The target was Psyc_0800, a YcgL domain-containing protein from Psychrobacter arcticus. The modelled binding site covered a group of strands and the helices and loops beside them.

Target sequence: MHCDIYKFLKHDDMYIYIARPDYPNDTDEIKDWLGVLPKDFRAGLGRSKFVMHLDLATTPALARVDKEEVLAKLASQGYFVQLPPQDVMRRQAELHARESQDSIYNT

Starting antibody Fv: VH: QVQLVQSGAEVKKPGASVKVSCKASGYIFSDTTINWMRQAPGQGLEWMGWIFIELVITTYADKFQGRVTFTLDTSISTAYMELSRLRSDDTAVYYCARMPLEGRYRFVADIWGQGTLVTVSS VL: DVVMTQSPLSLPVTLGQPASISCRSSQSLLNKDGKNLLHWYLQKPGQSPQLLIYEASNRFSGVPDRFSGSGSGTDFTLKISRVEAEDVGVYYCMQTLGSLHTFGQGTKLEIK

The two are predicted to dock like this:
Amino acid sequence: MHCDIYKFLKHDDMYIYIARPDYPNDTDEIKDWLGVLPKDFRAGLGRSKFVMHLDLATTPALARVDKEEVLAKLASQGYFVQLPPQDVMRRQAELHARESQDSIYNT
Amino acid sequence: QVQLVQSGAEVKKPGASVKVSCKASGYIFSDTTINWMRQAPGQGLEWMGWIFIELVITTYADKFQGRVTFTLDTSISTAYMELSRLRSDDTAVYYCARMPLEGRYRFVADIWGQGTLVTVSS
Amino acid sequence: DVVMTQSPLSLPVTLGQPASISCRSSQSLLNKDGKNLLHWYLQKPGQSPQLLIYEASNRFSGVPDRFSGSGSGTDFTLKISRVEAEDVGVYYCMQTLGSLHTFGQGTKLEIK
């Protein structure tokens, strides 16, 4: 699975992976690569910055996130949100299970 | 001012492992990747993989999957490449190079280490 | 993987004459920002590779203007307008598109 990693100016240590299922055939396309994100979630992120392209088949493990979870989310929804380490200390409020997209910055 | 300094030459027997260090100075280490290459005597350059320092994400060329590991010690701005189960055809000069992820030289290996000769012989 | 093919692999040249080196990729190297992620390096005898041209056509700092790069997509050319003795070595193209990088086989430039 190929993907692109983005960061956002206002959100230190948060990264978003965007699926590239048609790579490399989409390399010269001009499109809204962040358009797969839920509209309200994206509106809260502000300016984005492309970090890198990644082929997860050649990455044996990810240091801060479960690679299998990343692959599953890229396949099912086209994106994965890697939260800042500080958000791990956020209580699992049980809210616990808010839907993953809506609860990314729930503090 | 910007430089990468690698560890010294090594002589190994087949089946052993080698760990080459690459110490960065003169720039912000975490804002880049380190790429690793090798060059066998009289042969061309071969890309082995890279490590993105900030996220500690590694990518390995298929040929080296399962034998190579990239690691970091960010407290001393140093990257490491370890190659295991060495064979005589692993005899090469090993290079590290930085690749910025921002600015004019984004995605360009602009600064290279001096190289480390690893000799694998029985 | 992206395969990079250089030609010629051996390039004997008379001092003061032009030289041209070709690099072809198995797929387009044009990224989503419209930049060709193809770079040229010179490895002089006994030295580490040094960057000459980045993004197909941009000279790196300190590189003489007799070096030029051109091309887009899959076909790229490095030209030396007048070869000097210090230009001897092996020239490599490198692609950095995506997460996997590859080099061409190298072109050995020699003075004949």
């Amino acid at each position: 699975m190929h993907c692109d990693i983005y960061k956002f100016l206002k959100h230190d240590d948060m990264y978003i992976y965007i699926a590239r299922p048609d790579y490399p055939n989409d390399t010269d396309e001009i499109k809204d690569w962040l358009g797969v994100l839920p509209k309200d979630f994206r509106a809260g992120l502000g300016r984005s910055k492309f970090v890198m392209h990644l082929d997860l088949a050649t990455t044996p493990a990810l240091a801060r996130v479960d690679k299998e979870e990343v692959l599953a989310k890229l396949a099912s929804q086209g994106y994965f949100v890697q939260l800042p380490p500080q958000d791990v200390m956020r209580r699992q409020a049980e809210l616990h299970a808010r839907e993953s997209q809506d609860s990314i910055y729930n503090t | 001012q910007v430089q990468l300094v690698q560890s010294g030459a090594e002589v190994k027997k087949p089946g052993a492992s080698v760990k080459v260090s690459c110490k960065a100075s003169g720039y912000i280490f975490s804002d880049t990747t380190i790429n690793w290459m090798r060059q066998a005597p009289g042969q061309g350059l071969e890309w082995m993989g890279w490590i993105f320092i900030e996220l500690v994400i590694t990518t390995y060329a298929d040929k080296f999957q399962g034998r190579v590991t990239f690691t970091l010690d960010t407290s001393i701005s140093t990257a490491y490449m370890e190659l295991s189960r060495l064979r005589s055809d692993d005899t090469a000069v090993y290079y590290c190079a930085r690749m910025p992820l921002e600015g004019r030289y984004r995605f360009v290996a602009d600064i290279w280490g001096q190289g480390t000769l690893v000799t694998v012989s029985s | 993987d992206v395969v990079m093919t250089q030609s010629p692999l051996s390039l004997p040249v008379t001092l003061g004459q032009p030289a041209s080196i070709s690099c072809r990729s198995s797929q387009s190297l044009l990224n989503k920002d419209g930049k060709n992620l193809l770079h040229w390096y010179l490895q002089k005898p006994g030295q580490s590779p040094q960057l000459l041209i980045y993004e197909a056509s941009n000279r790196f700092s300190g590189v003489p203007d007799r070096f030029s790069g051109s091309g887009s997509g899959t076909d790229f050319t490095l030209k030396i307008s007048r070869v000097e003795a210090e230009d001897v070595g092996v020239y490599y193209c490198m692609q950095t598109l995506g997460s996997l990088h590859t080099f061409g086989q190298g072109t050995k430039l020699e003075i004949k």

Every structure and binding outcome described here was predicted by computation, and none was measured. Residues are numbered sequentially along each chain, and binder residues are marked VH or VL.

## Candidate 1: VH L55K and VL N31D

VH L55, in CDR-H2, rested against target Y15, while VL N31, in CDR-L1, had no steady target contact. Together, VH L55K and VL N31D made predicted binding weaker. The complex could not be modelled reliably, and neither replacement could be blamed individually. The starting Fv remained the working design.

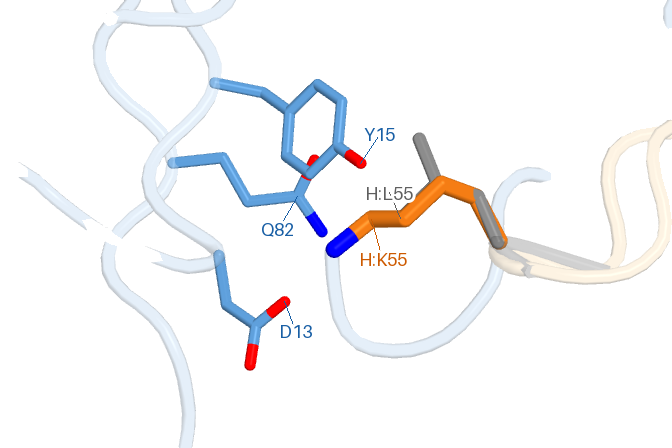
VH L55K near target D13, Y15 and Q82, with the old binder overlaid on the new pose (old side chain gray, new orange, target residues blue). Throughout, dashed lines are the polar contacts of just the one model drawn; the text follows the consensus of the predictions, so the two can differ.

## Candidate 2: VH V56P

VH V56, in CDR-H2, touched target A63. With proline here, affinity was expected to fall sharply, and the replacement was dropped. No dependable pose emerged. Proline restricts the backbone and lacks an amide hydrogen, so it may have distorted a loop rich in target contacts.

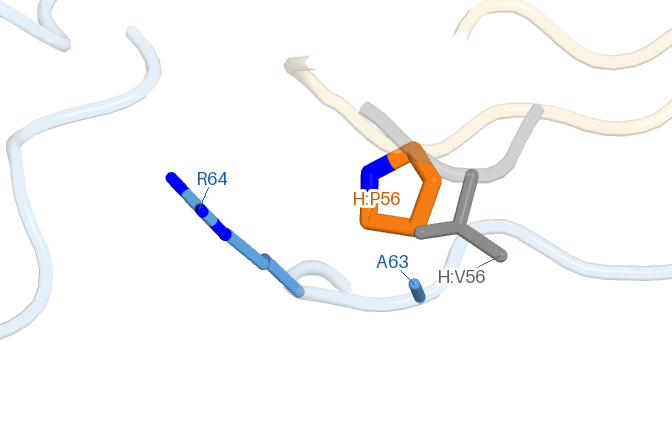
VH V56P beside target A63 and R64.

## Candidate 3: VL K32L

VL K32, in CDR-L1, formed a salt bridge with target D4, hydrogen-bonded to target Y6 and lay against target F50, although it also sat near the positively charged target R20. The predicted effect of VL K32L was probably negative, so lysine stayed. Leucine touched only target W33. Elsewhere, hydrogen bonds to the backbone of target T58 and F50 disappeared, while contacts with target K49 and D55 appeared. These gains may not have made up for the lost polar bonds.

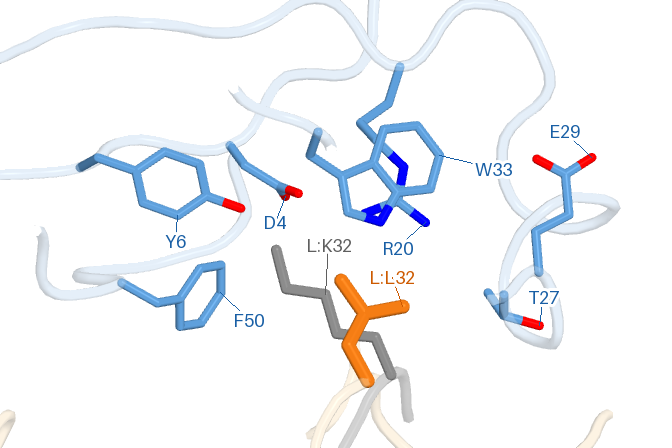
VL K32L among target D4, Y6, R20, W33 and F50.

## Candidate 4: VL L37M

VL L37, in CDR-L1, made no consistent contact with the target. Replacing it with methionine left predicted binding about the same, and leucine was retained. Methionine did not engage the target either, although VH R106 now lay near the like-charged target K49. The position apparently tolerated another hydrophobic residue of similar size.

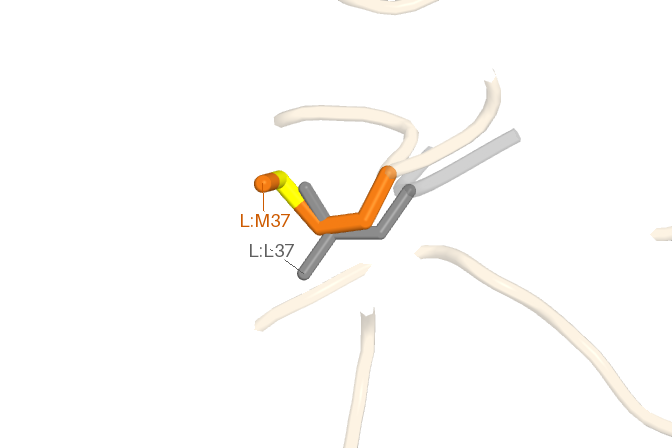
VL L37M, with no target residue close enough to be drawn.

## Candidate 5: VH L55K

VH L55K was next tested alone, replacing the leucine that contacted target Y15. By the model's reckoning, this variant was a far weaker binder than the working design, and it was discarded. Its placement on the target was uncertain. Lysine was thus damaging without VL N31D, possibly because it brought a charge into a hydrophobic contact.

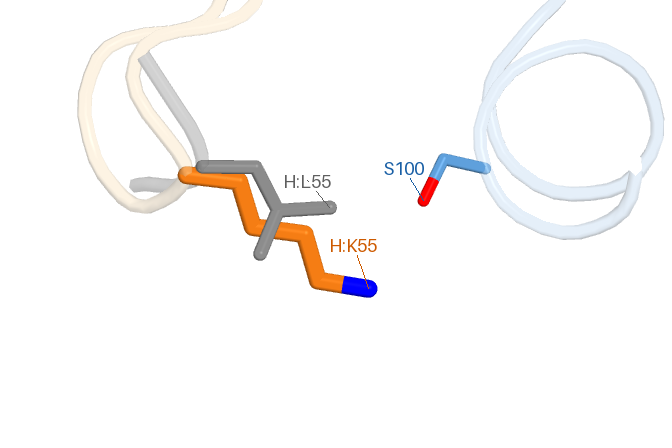
VH L55K and target S100, with the old binder overlaid on the new pose.

## Candidate 6: VH E102G and VL N31G

VH E102, in CDR-H3, lay along target K49 and formed a salt bridge with it, whereas VL N31 had no regular target partner. Changing both to glycine made predicted binding much weaker, and neither replacement was kept. No reliable complex was obtained. The missing charge pair or greater loop flexibility could have been responsible, but the two replacements were not separated.

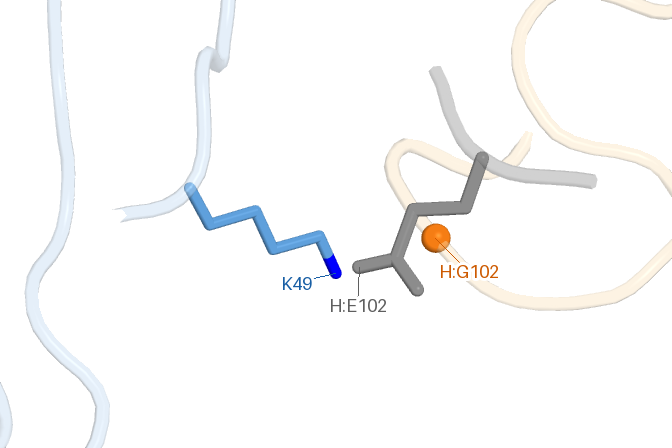
VH E102G beside target K49.

## Candidate 7: VH L55I

VH L55I exchanged the leucine against target Y15 for its isomer. Affinity was predicted to decrease greatly, so the working design was unchanged. The binder could not be placed with confidence. Since isoleucine is also hydrophobic and uncharged, the result suggested that shape mattered here, and that charge alone could not account for the position's sensitivity.

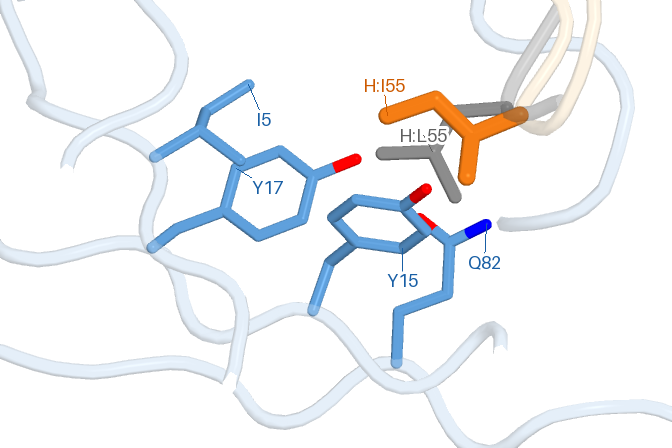
VH L55I near target I5, Y15, Y17 and Q82, with the old binder overlaid on the new pose.

## Candidate 8: VH L55V

VH L55V shortened the same side chain facing target Y15. Its computed effect on binding was strongly negative, and it was rejected. The pose was again unresolved. Valine and isoleucine branch next to the backbone and lysine is unbranched, so perhaps none could reproduce the fit of leucine's forked tip against the aromatic ring.

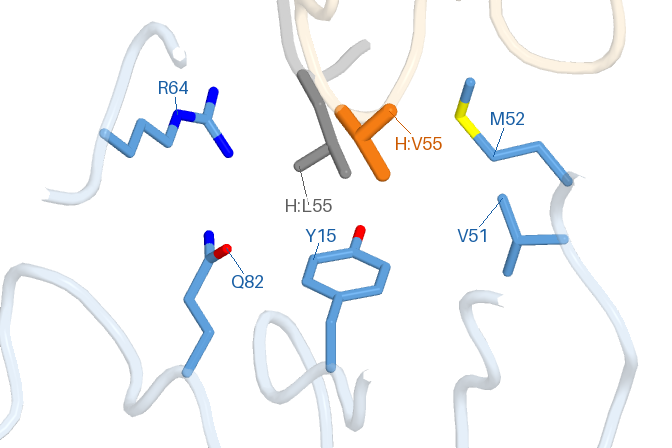
VH L55V with target Y15, V51, M52, R64 and Q82.

## Candidate 9: VH A109I and VL N31D

Neither VH A109, in CDR-H3, nor VL N31 contacted the target steadily. When VH A109I and VL N31D were made together, predicted binding improved, and both entered the working design. VH I109 still had no lasting target contact, and VL D31 only grazed target T27. The contacts did not explain the gain. Better support for the binding loops was one possibility, but neither replacement could be credited alone.

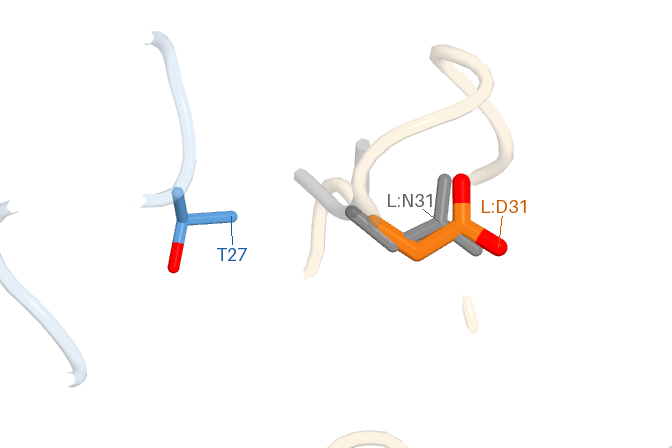
VL N31D beside target T27.

## Candidate 10: VL K32I

In the new working design, VL K32 retained its bonds to target D4 and Y6 and lay against target W33 and F50. The VL K32I variant was modelled as a weaker binder and was set aside. Isoleucine kept only the contact with target W33, and other contacts shifted in both chains. As with leucine, a hydrocarbon side chain apparently could not substitute for lysine's charged amino group.

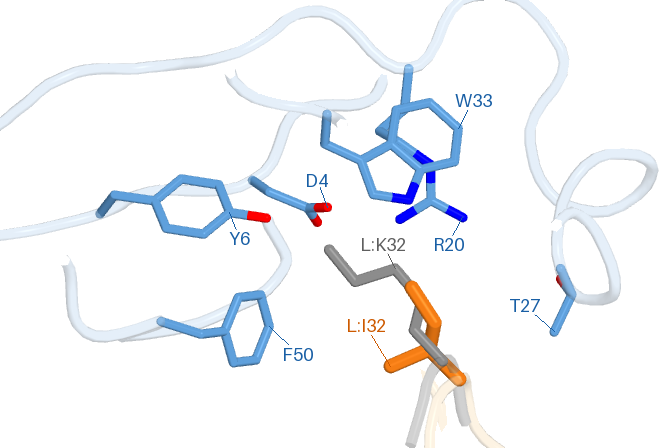
VL K32I among target D4, Y6, R20, W33 and F50.

## Candidate 11: VH E54D

VH E54, in CDR-H2, made a backbone hydrogen bond to target R64 and sat near target D13, another acidic residue. VH E54D made little difference to predicted binding and was not adopted. Aspartate preserved both features and also touched and hydrogen-bonded to target Y15. Packing increased nearby, but hydrogen bonds to target T58 and T59 were lost, so gains and losses may have cancelled.

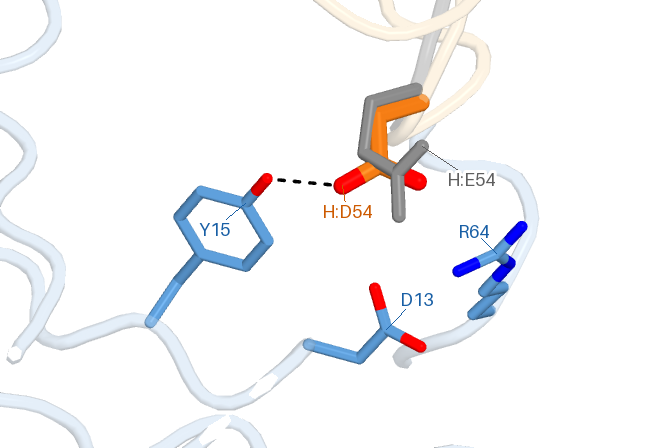
VH E54D near target D13, Y15 and R64.

## Candidate 12: VH M99L

VH M99, in CDR-H3, had no persistent contact with the target. With leucine in its place, affinity was expected to increase, and VH M99L was carried forward. Leucine had no such contact either, leaving the improvement unexplained at the interface. Its less flexible side chain might have steadied the loop bearing VH E102 and VH F107.

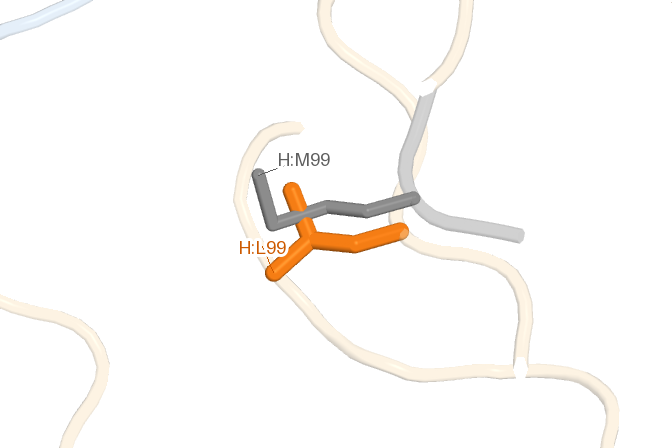
VH M99L, with no target residue near enough to appear.

## Candidate 13: VH F52E and VH I57S

Within CDR-H2, VH F52 covered target V51 and M52, and VH I57 nestled against target L54 and L62. The predicted effect of VH F52E with VH I57S was severely negative, and both were dropped. The model found no trustworthy binding orientation. Smaller polar side chains presumably suited this hydrophobic surface poorly, although each replacement's share was unknown.

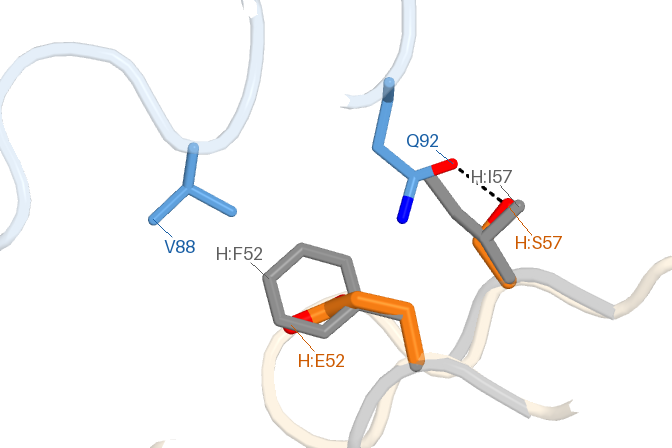
VH F52E and VH I57S with target V88 and Q92, the old binder overlaid on the new pose.

## Candidate 14: VL K32N

VL K32N put a shorter, neutral amide in place of the lysine bonded to target D4 and Y6. Predicted binding was badly compromised, and lysine was again retained. Asparagine merely brushed target T27, E29 and W33, and VH E54 lost a hydrogen bond to target Y15. Alongside the leucine and isoleucine results, this suggested a need for lysine's reach and positive charge, which polarity alone did not meet.

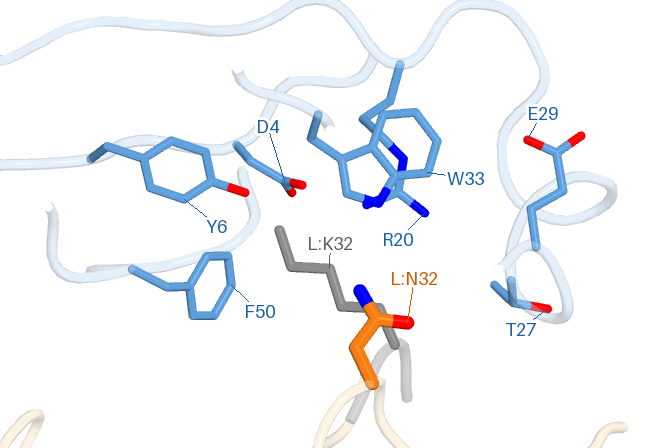
VL K32N among target D4, Y6, T27, E29 and W33.

## Candidate 15: VH T59S

VH T59, in CDR-H2, hydrogen-bonded to target T59. The model rated the VH T59S variant a stronger binder, and it became the working design. Serine bonded to target T58 instead. Removing the methyl group may have freed the hydroxyl to adopt a more favorable orientation.

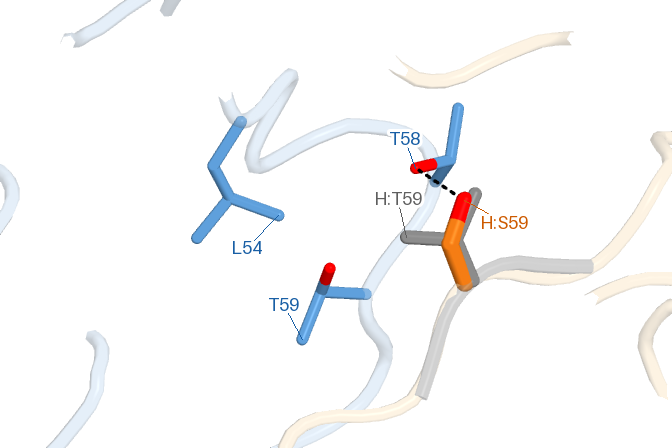
VH T59S near target L54, T58 and T59.

## Candidate 16: VH F52Y

VH F52Y added a hydroxyl to the ring lying over target V51 and M52. It left predicted binding essentially unchanged, and phenylalanine stayed. Tyrosine held the same contacts, suggesting that the shared ring was what mattered. Elsewhere, contacts formed with target K49, T58 and R64, while the salt bridge from VH E102 to target K49 was lost.

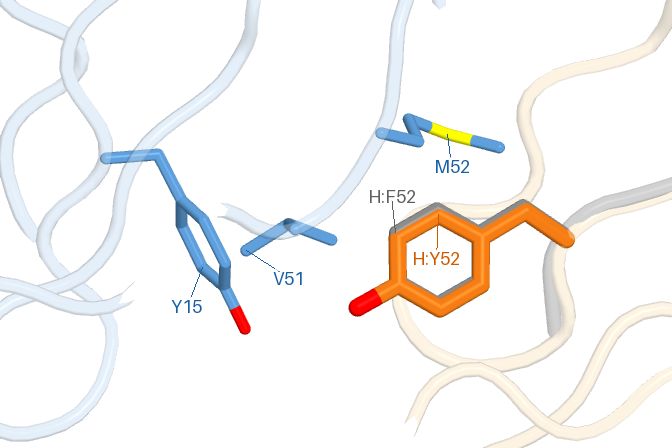
VH F52Y beside target Y15, V51 and M52.

## Final design and interface preferences

The best design was candidate 15, which carried VH T59S, VH M99L, VH A109I and VL N31D. It was predicted to bind far better than the starting Fv, and its interface was modelled with confidence.

Final sequence: VH: QVQLVQSGAEVKKPGASVKVSCKASGYIFSDTTINWMRQAPGQGLEWMGWIFIELVITSYADKFQGRVTFTLDTSISTAYMELSRLRSDDTAVYYCARLPLEGRYRFVIDIWGQGTLVTVSS VL: DVVMTQSPLSLPVTLGQPASISCRSSQSLLDKDGKNLLHWYLQKPGQSPQLLIYEASNRFSGVPDRFSGSGSGTDFTLKISRVEAEDVGVYYCMQTLGSLHTFGQGTKLEIK

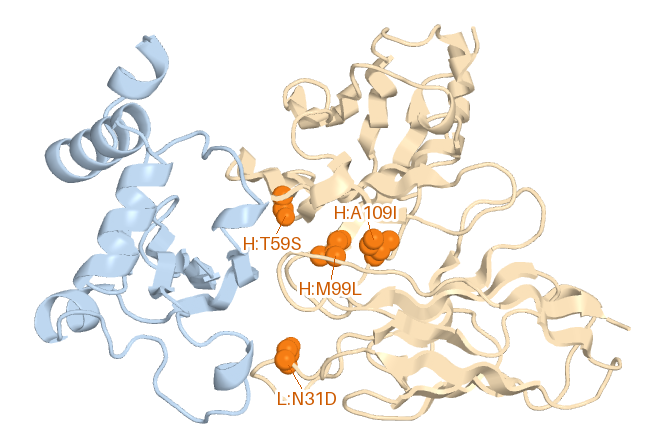
The final complex, with the target pale blue, the binder pale orange and side chains that differ from the start as orange spheres.

The predictions favored hydrophobic coverage of target F50, V51, M52, L54 and L62, supplied by VH W50, VH F52, VH I57 and VH F107. Either phenylalanine or tyrosine served at VH 52, whereas only leucine, among the residues tried, suited VH 55 against target Y15.

Around this patch, they favored lysine at VL 32 to reach target D4 and Y6, and serine at VH 59 to bond with target T58. VH E102 paired with target K49, and VH 54 accepted either acidic residue. Positions with little or no target contact also counted: leucine was preferred at VH 99, as was the combination of VH I109 and VL D31.

The predictions disfavored lysine or beta-branched residues at VH 55, proline at VH 56 and the uncharged residues tried at VL 32. They also argued against making VH 52 and VH 57 smaller and polar together, or placing glycine at both VH 102 and VL 31.